The target is a MazF family transcriptional regulator from Candidatus Desulfobacillus denitrificans.

Target sequence: MTNSDDARIRSWDVVILPFPFTERNAAKVRPAVVVSSEALHGRAGKFFLAMITSAGHAPVEGDVGISDIETAGLPVDSRVRPSKLATVERSAFRKRIGTLPKADRLHVLSSLHRFLAS

Starting nanobody, numbered sequentially along the chain: QVQLQESGGGLVQAGGSLRLSCKASGIIVSRNFMTWYRQAPGKERELVALIVPTGLTSTVDSVKGRFTISRDNVQNTVYLEMNNLKPEDTAVYYCNAYDFKRDVDYWGQGTQVTVSS

Modelled complex:
Amino acid sequence: MTNSDDARIRSWDVVILPFPFTERNAAKVRPAVVVSSEALHGRAGKFFLAMITSAGHAPVEGDVGISDIETAGLPVDSRVRPSKLATVERSAFRKRIGTLPKADRLHVLSSLHRFLAS
Amino acid sequence: QVQLQESGGGLVQAGGSLRLSCKASGIIVSRNFMTWYRQAPGKERELVALIVPTGLTSTVDSVKGRFTISRDNVQNTVYLEMNNLKPEDTAVYYCNAYDFKRDVDYWGQGTQVTVSS
Repeated sequence: MTNSDDARIRSWDVVILPFPFTERNAAKVRPAVVVSSEALHGRAGKFFLAMITSAGHAPVEGDVGISDIETAGLPVDSRVRPSKLATVERSAFRKRIGTLPKADRLHVLSSLHRFLAS
Repeated sequence: QVQLQESGGGLVQAGGSLRLSCKASGIIVSRNFMTWYRQAPGKERELVALIVPTGLTSTVDSVKGRFTISRDNVQNTVYLEMNNLKPEDTAVYYCNAYDFKRDVDYWGQGTQVTVSS
């Protein structure tokens, strides 16, 4: 169970990690999807994550419904929230729990592109 | 009303074993992200182990091979089996439930584990 599998986190993996919402010492565990390219992962050891929320909350501009929550490793209908990004290092990940269905990836990329400065 | 009650802590000799329990009510352990944390005197609280709704588990490197997280969905209880205990494992151990649907964390009161040499 260690270890090197966690070091192999790739684009579009759904991951669980202690997400640093607070400045305090106990980060809370949250799911997220890797939205950065392999180039960033390999060179800098950094990852861009988009947060995942349950679909029971009101949608926010740019949210993308997850078409297959079983493939994503999630327990309820969920959305990717591209407007809520974080940058983390490889050591932050605790577990890969699934992967974002291919059908959803272009919607997430489109949403991210819309939020970039022009 | 969500409640998490830890039990099973105590004093144990180095090399010994303990099994911590976290009994949950008001929340279903198999549908949420369940985590054990610990906090030693003068130190920051740290993650120890987690179990996700699908049943996948993860433990931190410092306890890998010695600690195992598991759950009993019928009893709605999460466990931490701690083997080959060391003095550095001395801490208050906390159960955490992340209710993903509501985006809320719940915490137990903690149970003391003391490992003497």

All structures and rankings here come from prediction, and none from experiment.

## Mutant 1: position 100

The first swap is phenylalanine 100 to tyrosine, in the binder's CDR3. The phenyl ring lies against the target's Pro31, Ile52, Thr53, Ser54, Pro75, Val76 and Ser78.

The mutant ranks better and becomes the current lead. Tyr100 keeps most of that packing and hydrogen-bonds to the target's Ser78 and Thr53 backbone, while its own backbone bonds to Ser54. A ring with a hydroxyl probably suits this partly greasy, partly polar pocket.

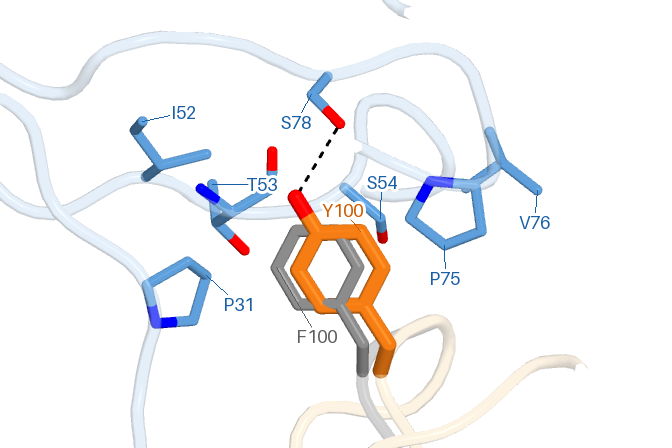
Phenylalanine 100 to tyrosine, with the old side chain gray, the new one orange, and target residues including Thr53, Ser54 and Ser78 blue. These views use one predicted model apiece and draw its polar contacts as dashes; the description keeps to bonds found in a majority of the models.

## Mutant 2: positions 100, 101 and 103

CDR3 takes tyrosine 100 to leucine, lysine 101 to isoleucine and aspartate 103 to tryptophan. Tyr100 fills its pocket, the Lys101 backbone bonds to the target's Ser54 and His57, and Asp103 forms a salt bridge with target Arg30.

This combination ranks far worse, and the model cannot place it reliably. Losing both the tyrosine's hydrogen bonds and a charge pair may be responsible, but the swaps cannot be separated.

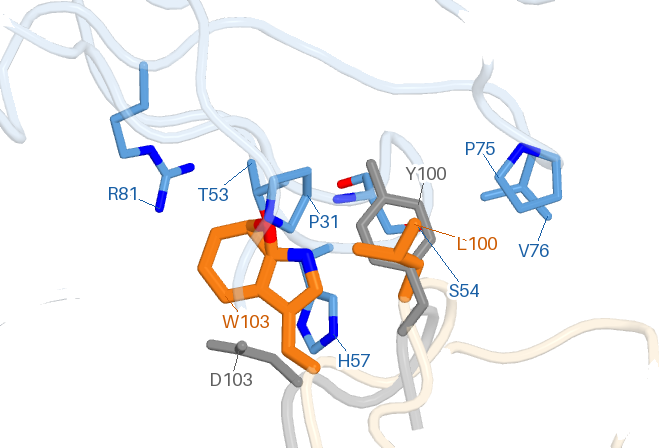
Tyrosine 100 to leucine and aspartate 103 to tryptophan, near target Thr53, His57 and Pro75.

## Mutant 3: positions 50, 98 and 100

The swaps are leucine 50 to arginine, tyrosine 98 to arginine and, in the pocket, tyrosine 100 to aspartate. Leu50, in CDR2, touches the target's Val29 and Arg94, and Tyr98, in CDR3, rests on its Arg30.

The result ranks far worse, with no dependable binding geometry. Plausibly the new arginines repel the target's own, and the pocket accommodates a charge poorly.

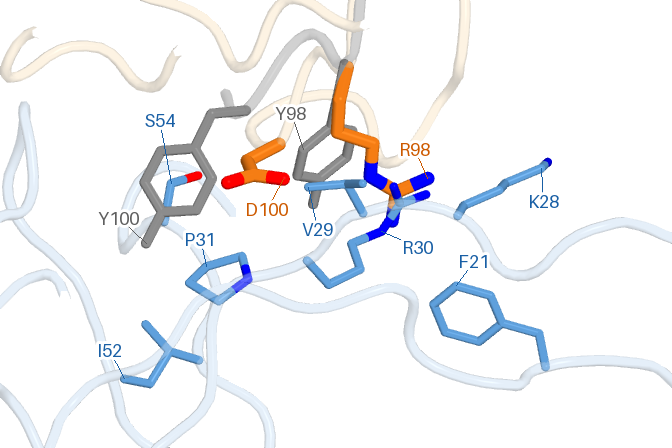
Tyrosine 100 to aspartate and tyrosine 98 to arginine, overlaid on the earlier design's pose near target Arg30, Pro31 and Ser54.

## Mutant 4: position 53

A single CDR2 swap takes proline 53 to arginine. The proline sits against the target's Pro75.

It ranks far worse. Arg53 still reaches Pro75, and the framework even gains contacts with target Ala26, Val29 and Arg94, so the contacts do not explain the drop. Proline's rigidity may help shape the loop.

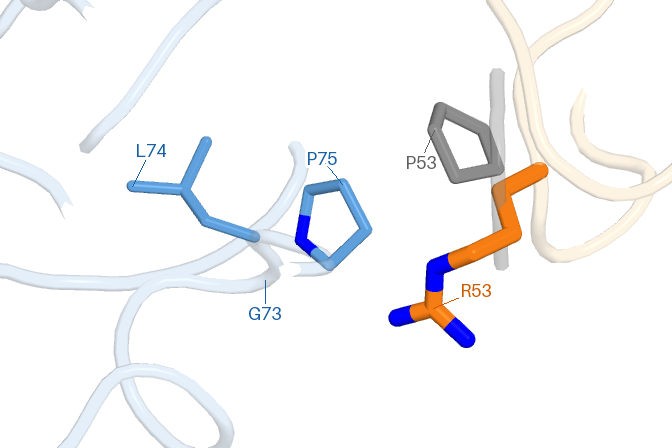
Proline 53 to arginine, beside target Gly73, Leu74 and Pro75.

## Mutant 5: position 58

Serine 58 to leucine alters a CDR2 residue that touches the target's Arg94 and Lys95 and hydrogen-bonds to the Arg94 backbone.

Leucine ranks worse. It touches both residues but cannot make the side-chain hydrogen bond, and binder Tyr100 also loses its bond to target Thr53. This basic patch seems to prefer a polar partner.

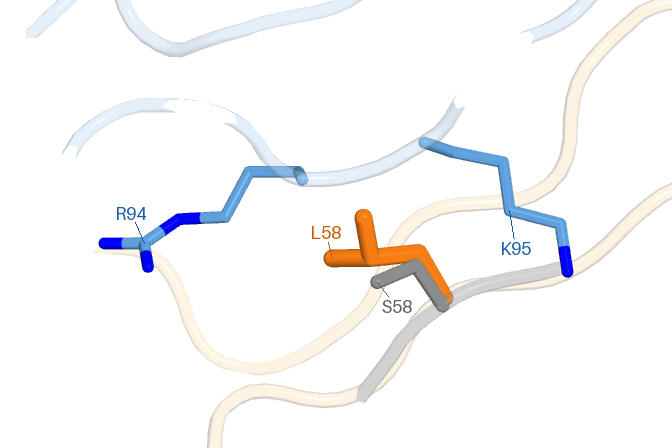
Serine 58 to leucine, beside target Arg94 and Lys95.

## Mutant 6: positions 58, 98 and 100

Here serine 58 to arginine joins tyrosine 98 to serine and tyrosine 100 to serine. The original residues meet the target's Arg94 and Lys95, its Arg30, and the pocket around its Pro75, respectively.

The mutant ranks far worse, and its placement is uncertain. Stripping both rings while adding positive charge beside a basic patch offers several possible causes, none isolated.

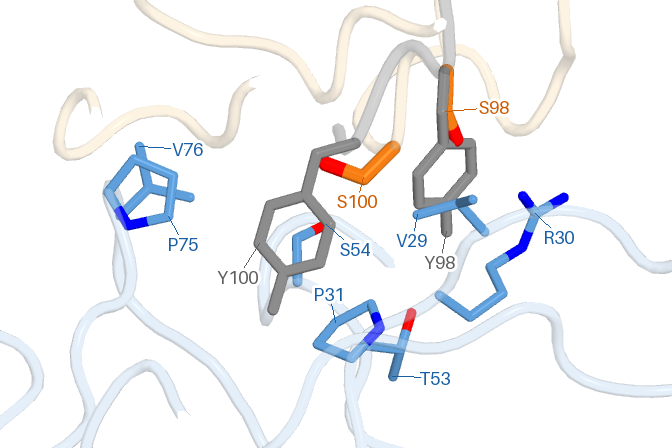
Tyrosines 100 and 98 to serine, overlaid on the earlier design's pose near target Arg30, Pro31 and Pro75.

## Mutant 7: positions 54, 100 and 105

This mutant combines threonine 54 to aspartate, tyrosine 100 to leucine and aspartate 105 to serine. In CDR2, Thr54 touches target Gly73. In CDR3, Tyr100 occupies the pocket, while Asp105 lies against target Lys28 and pairs with Arg30.

Against the current lead it ranks far worse, and no trustworthy pose emerges. As in mutant 2, the pocket tyrosine and an acidic partner of Arg30 disappear together, which may be too much to lose.

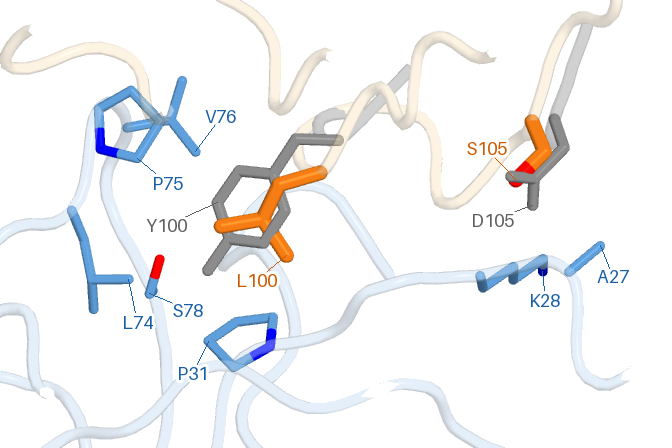
Tyrosine 100 to leucine and aspartate 105 to serine, near target Lys28, Pro31 and Pro75.

## Mutant 8: positions 31, 50 and 98

The swaps are arginine 31 to valine, leucine 50 to isoleucine and tyrosine 98 to asparagine. Arg31, in CDR1, only grazes target Pro75; Leu50 meets target Val29 and Arg94; Tyr98 lies on target Arg30.

Together they rank far worse. Val31 remains peripheral, Ile50 adds target Ile16, and Asn98 trades Arg30 packing for a bond to the target's Val29 backbone. Binder Tyr100 loses its bonds to Thr53 and Ser54, and Asp105 its salt bridge, suggesting a disturbed CDR3.

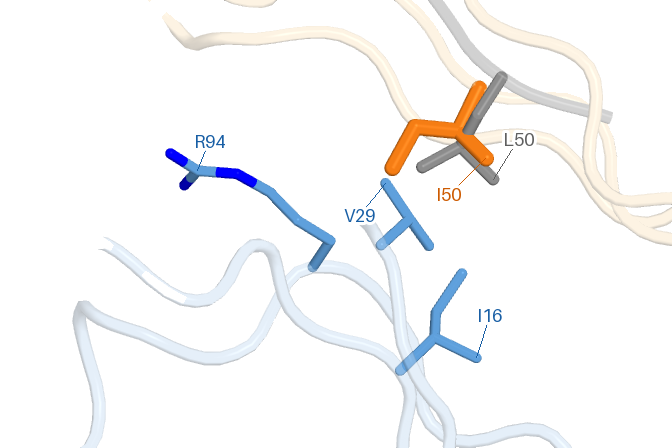
Leucine 50 to isoleucine, among target Ile16, Val29 and Arg94.

## Mutant 9: position 33

In CDR1, phenylalanine 33 to leucine replaces a ring that contacts the target's Ile16 and Pro31.

This one ranks worse. Leu33 keeps Ile16 but meets Val29 instead of Pro31. Binder Tyr100 loses target Thr53, and new hydrogen bonds from binder Arg102 and Asp103 do not compensate. The ring probably fits this hydrophobic patch more fully.

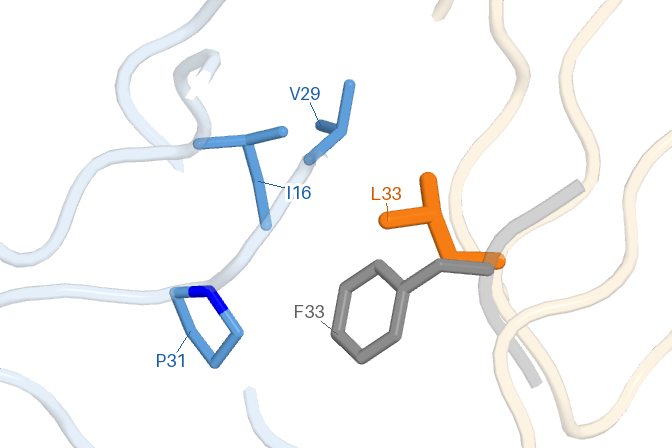
Phenylalanine 33 to leucine, near target Ile16, Val29 and Pro31.

## Mutant 10: positions 53, 54 and 100

Proline 53 to glutamine and threonine 54 to arginine accompany tyrosine 100 to valine. The CDR2 pair touches target Pro75 and Gly73, respectively, and the tyrosine sits in its pocket.

The trio ranks worse. Gln53 keeps Pro75 and bonds to the target's Gly73 backbone, and Arg54 bonds to the backbone of target Glu70. Val100 reaches only Pro75 and Val76. The new CDR2 bonds may partly offset an underfilled pocket, though no swap is tested alone.

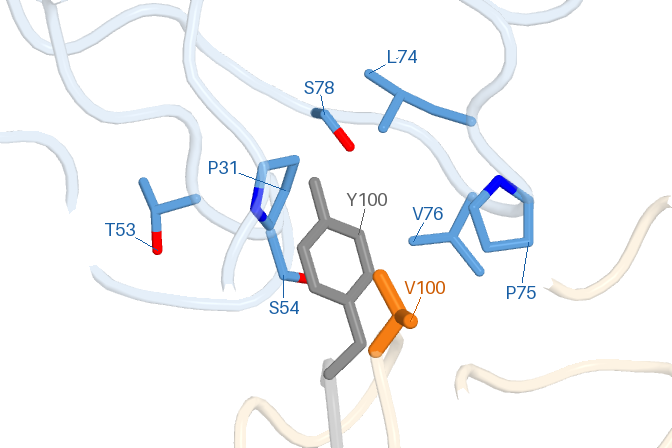
Tyrosine 100 to valine, with target Pro31, Thr53, Pro75 and Val76.

## Mutant 11: position 33

Phenylalanine 33 to valine puts a short, branched side chain where the ring meets target Ile16 and Pro31.

Valine ranks far worse. It loses both contacts and merely brushes target Val29. Alongside the milder drop with leucine, this suggests the patch needs a side chain with enough reach.

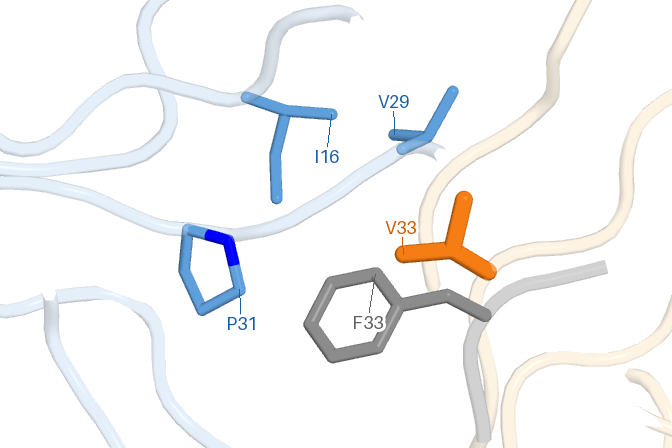
Phenylalanine 33 to valine, near target Ile16, Val29 and Pro31.

## Mutant 12: positions 33, 101 and 105

The swaps are phenylalanine 33 to tryptophan, lysine 101 to leucine and aspartate 105 to tyrosine. Phe33 covers target Ile16 and Pro31, the Lys101 backbone bonds to target Ser54 and His57, and Asp105 meets target Lys28 and Arg30.

The mutant ranks far worse. Trp33 spreads onto Val29 and Arg30, and Leu101 keeps the backbone bonds. Tyr105 retains Lys28 and bonds to the Val29 backbone, but the salt bridge is gone. Binder Leu50, Val52 and Ser58 each lose packing, so crowding or the missing charge could be responsible.

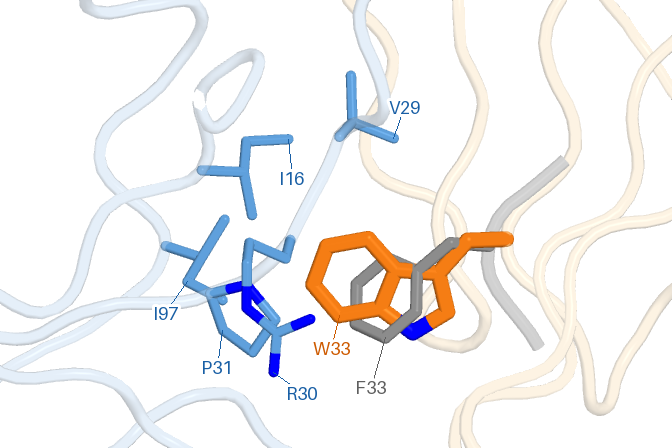
Phenylalanine 33 to tryptophan, among target Ile16, Val29, Arg30 and Pro31.

## Mutant 13: position 98

Tyrosine 98 to asparagine now appears alone, removing the ring that rests on target Arg30.

It ranks far worse, so this swap could by itself account for mutant 8. Asn98 again bonds to the target's Val29 backbone, and Tyr100 again loses its bonds to target Thr53 and Ser54. The ring likely both supports the arginine and helps position CDR3.

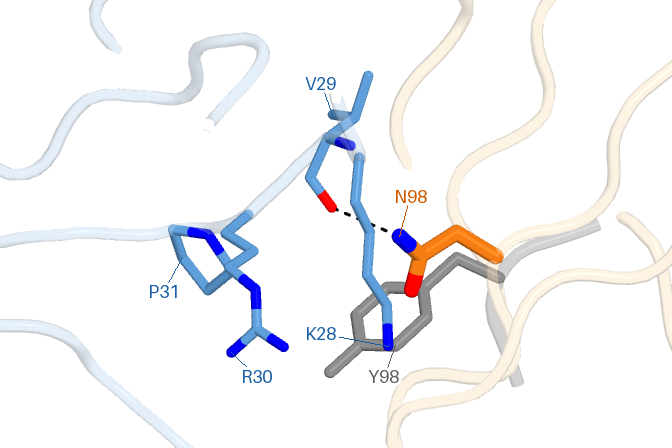
Tyrosine 98 to asparagine, beside target Val29 and Arg30.

## Mutant 14: position 102

Arginine 102 to glutamate reverses the charge of a CDR3 residue that scarcely contacts target His57.

The ranking is essentially unchanged, and the current lead stays. Glu102 bonds to His57 through its backbone, which suggests the side chain matters little here.

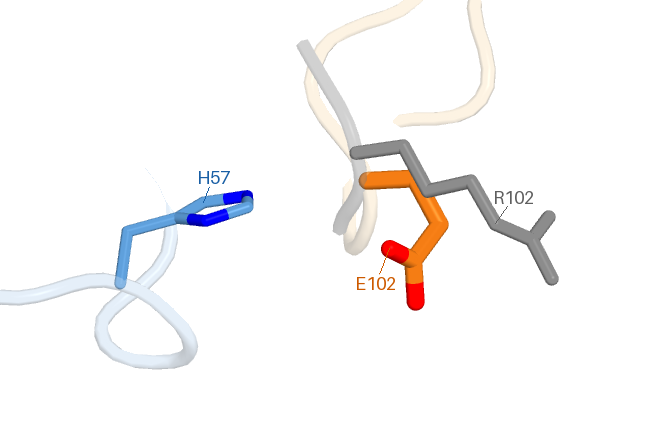
Arginine 102 to glutamate, beside target His57.

## Mutant 15: position 103

Aspartate 103 to tyrosine replaces one of the binder's salt-bridge partners for target Arg30.

Tyrosine ranks far worse. It settles against target Met51 and His57, while binder Tyr100 loses its bond to target Thr53. The added packing apparently cannot replace the charge pair.

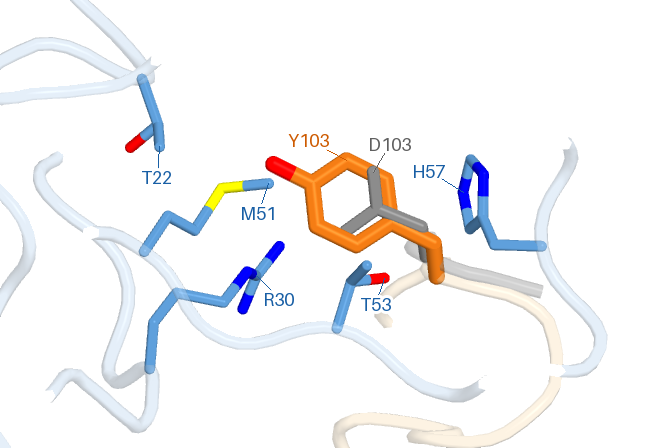
Aspartate 103 to tyrosine, near target Arg30, Met51 and His57.

## Mutant 16: positions 31, 32 and 58

Arginine 31 to isoleucine and asparagine 32 to serine, both in CDR1, come with serine 58 to aspartate. Arg31 skims target Pro75, Asn32 has no consistent partner, and Ser58 touches target Arg94 and Lys95, bonding to the Arg94 backbone.

This mutant ranks better and becomes the current lead. Ile31 packs against Pro75, Ser32 still has no regular contact, and Asp58 keeps both neighbours while forming a salt bridge with Arg94. Charge pairing and hydrophobic packing may both contribute.

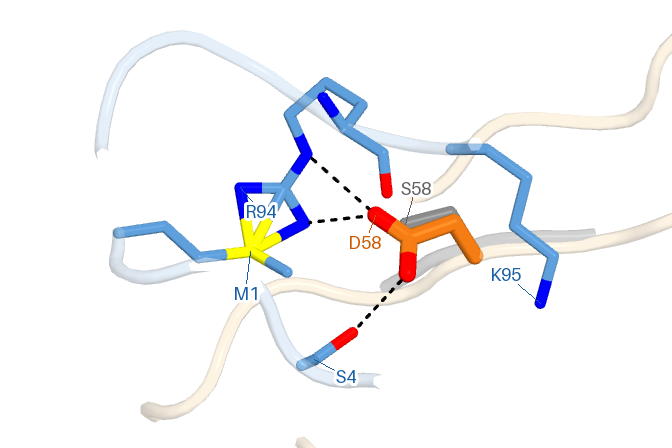
Serine 58 to aspartate, near target Ser4, Arg94 and Lys95.

## Mutant 17: position 58

Aspartate 58 to valine replaces the acid that pairs with target Arg94 and touches Lys95.

The mutant ranks worse. Val58 keeps only Lys95, and CDR2 loosens: Leu50 loses target Arg94, Val52 loses target Ile16, and Thr57 loses its backbone bond to Lys95. This supports a role for the aspartate, without showing that it alone produced the previous gain.

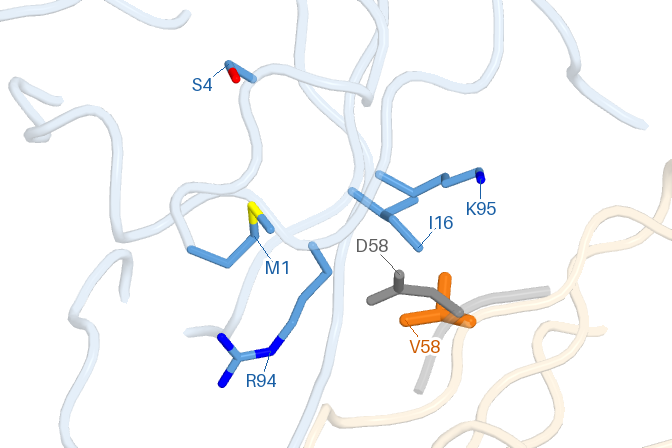
Aspartate 58 to valine, near target Ile16, Arg94 and Lys95.

## What the predictions favor

The best design is mutant 16, carrying Ile31, Ser32, Asp58 and Tyr100. It ranks far better than the starting nanobody, and its interface is predicted with confidence.

Final sequence: QVQLQESGGGLVQAGGSLRLSCKASGIIVSISFMTWYRQAPGKERELVALIVPTGLTDTVDSVKGRFTISRDNVQNTVYLEMNNLKPEDTAVYYCNAYDYKRDVDYWGQGTQVTVSS

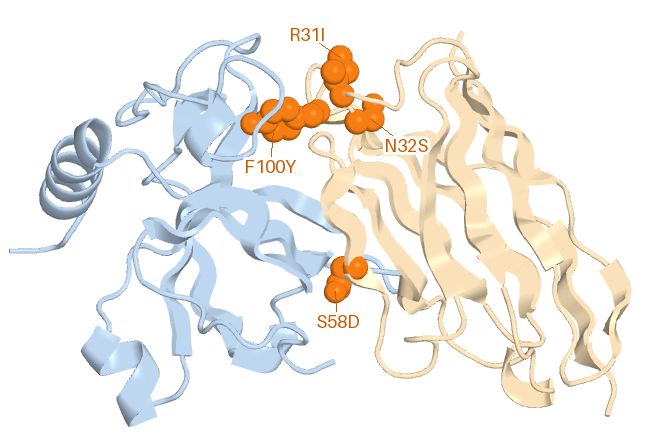
The whole final complex, with the target pale blue, the binder pale orange and side chains that differ from the start as orange spheres.

The predictions favor aromatic rings at three binder positions. Tyr100 fills the pocket around target Pro31, Thr53, Pro75 and Ser78 while adding hydrogen bonds, Phe33 covers target Ile16 and Pro31, and Tyr98 lies against target Arg30.

They also favor acids facing the target's arginines: Asp103 and Asp105 at Arg30, and Asp58 at Arg94. The evidence for Asp105 is less direct, since it changes only in combinations. Binder Pro53, against target Pro75, is worth keeping, and Ile31 offers plausible extra packing there. Position 102 tolerates either charge.

The swaps to avoid are those that shrink the rings, put aliphatic side chains at 58, introduce arginine at 53 or trade an Arg30 salt bridge for bulk. In these models, new contacts elsewhere do not make up for losing an anchoring ring or charge pair.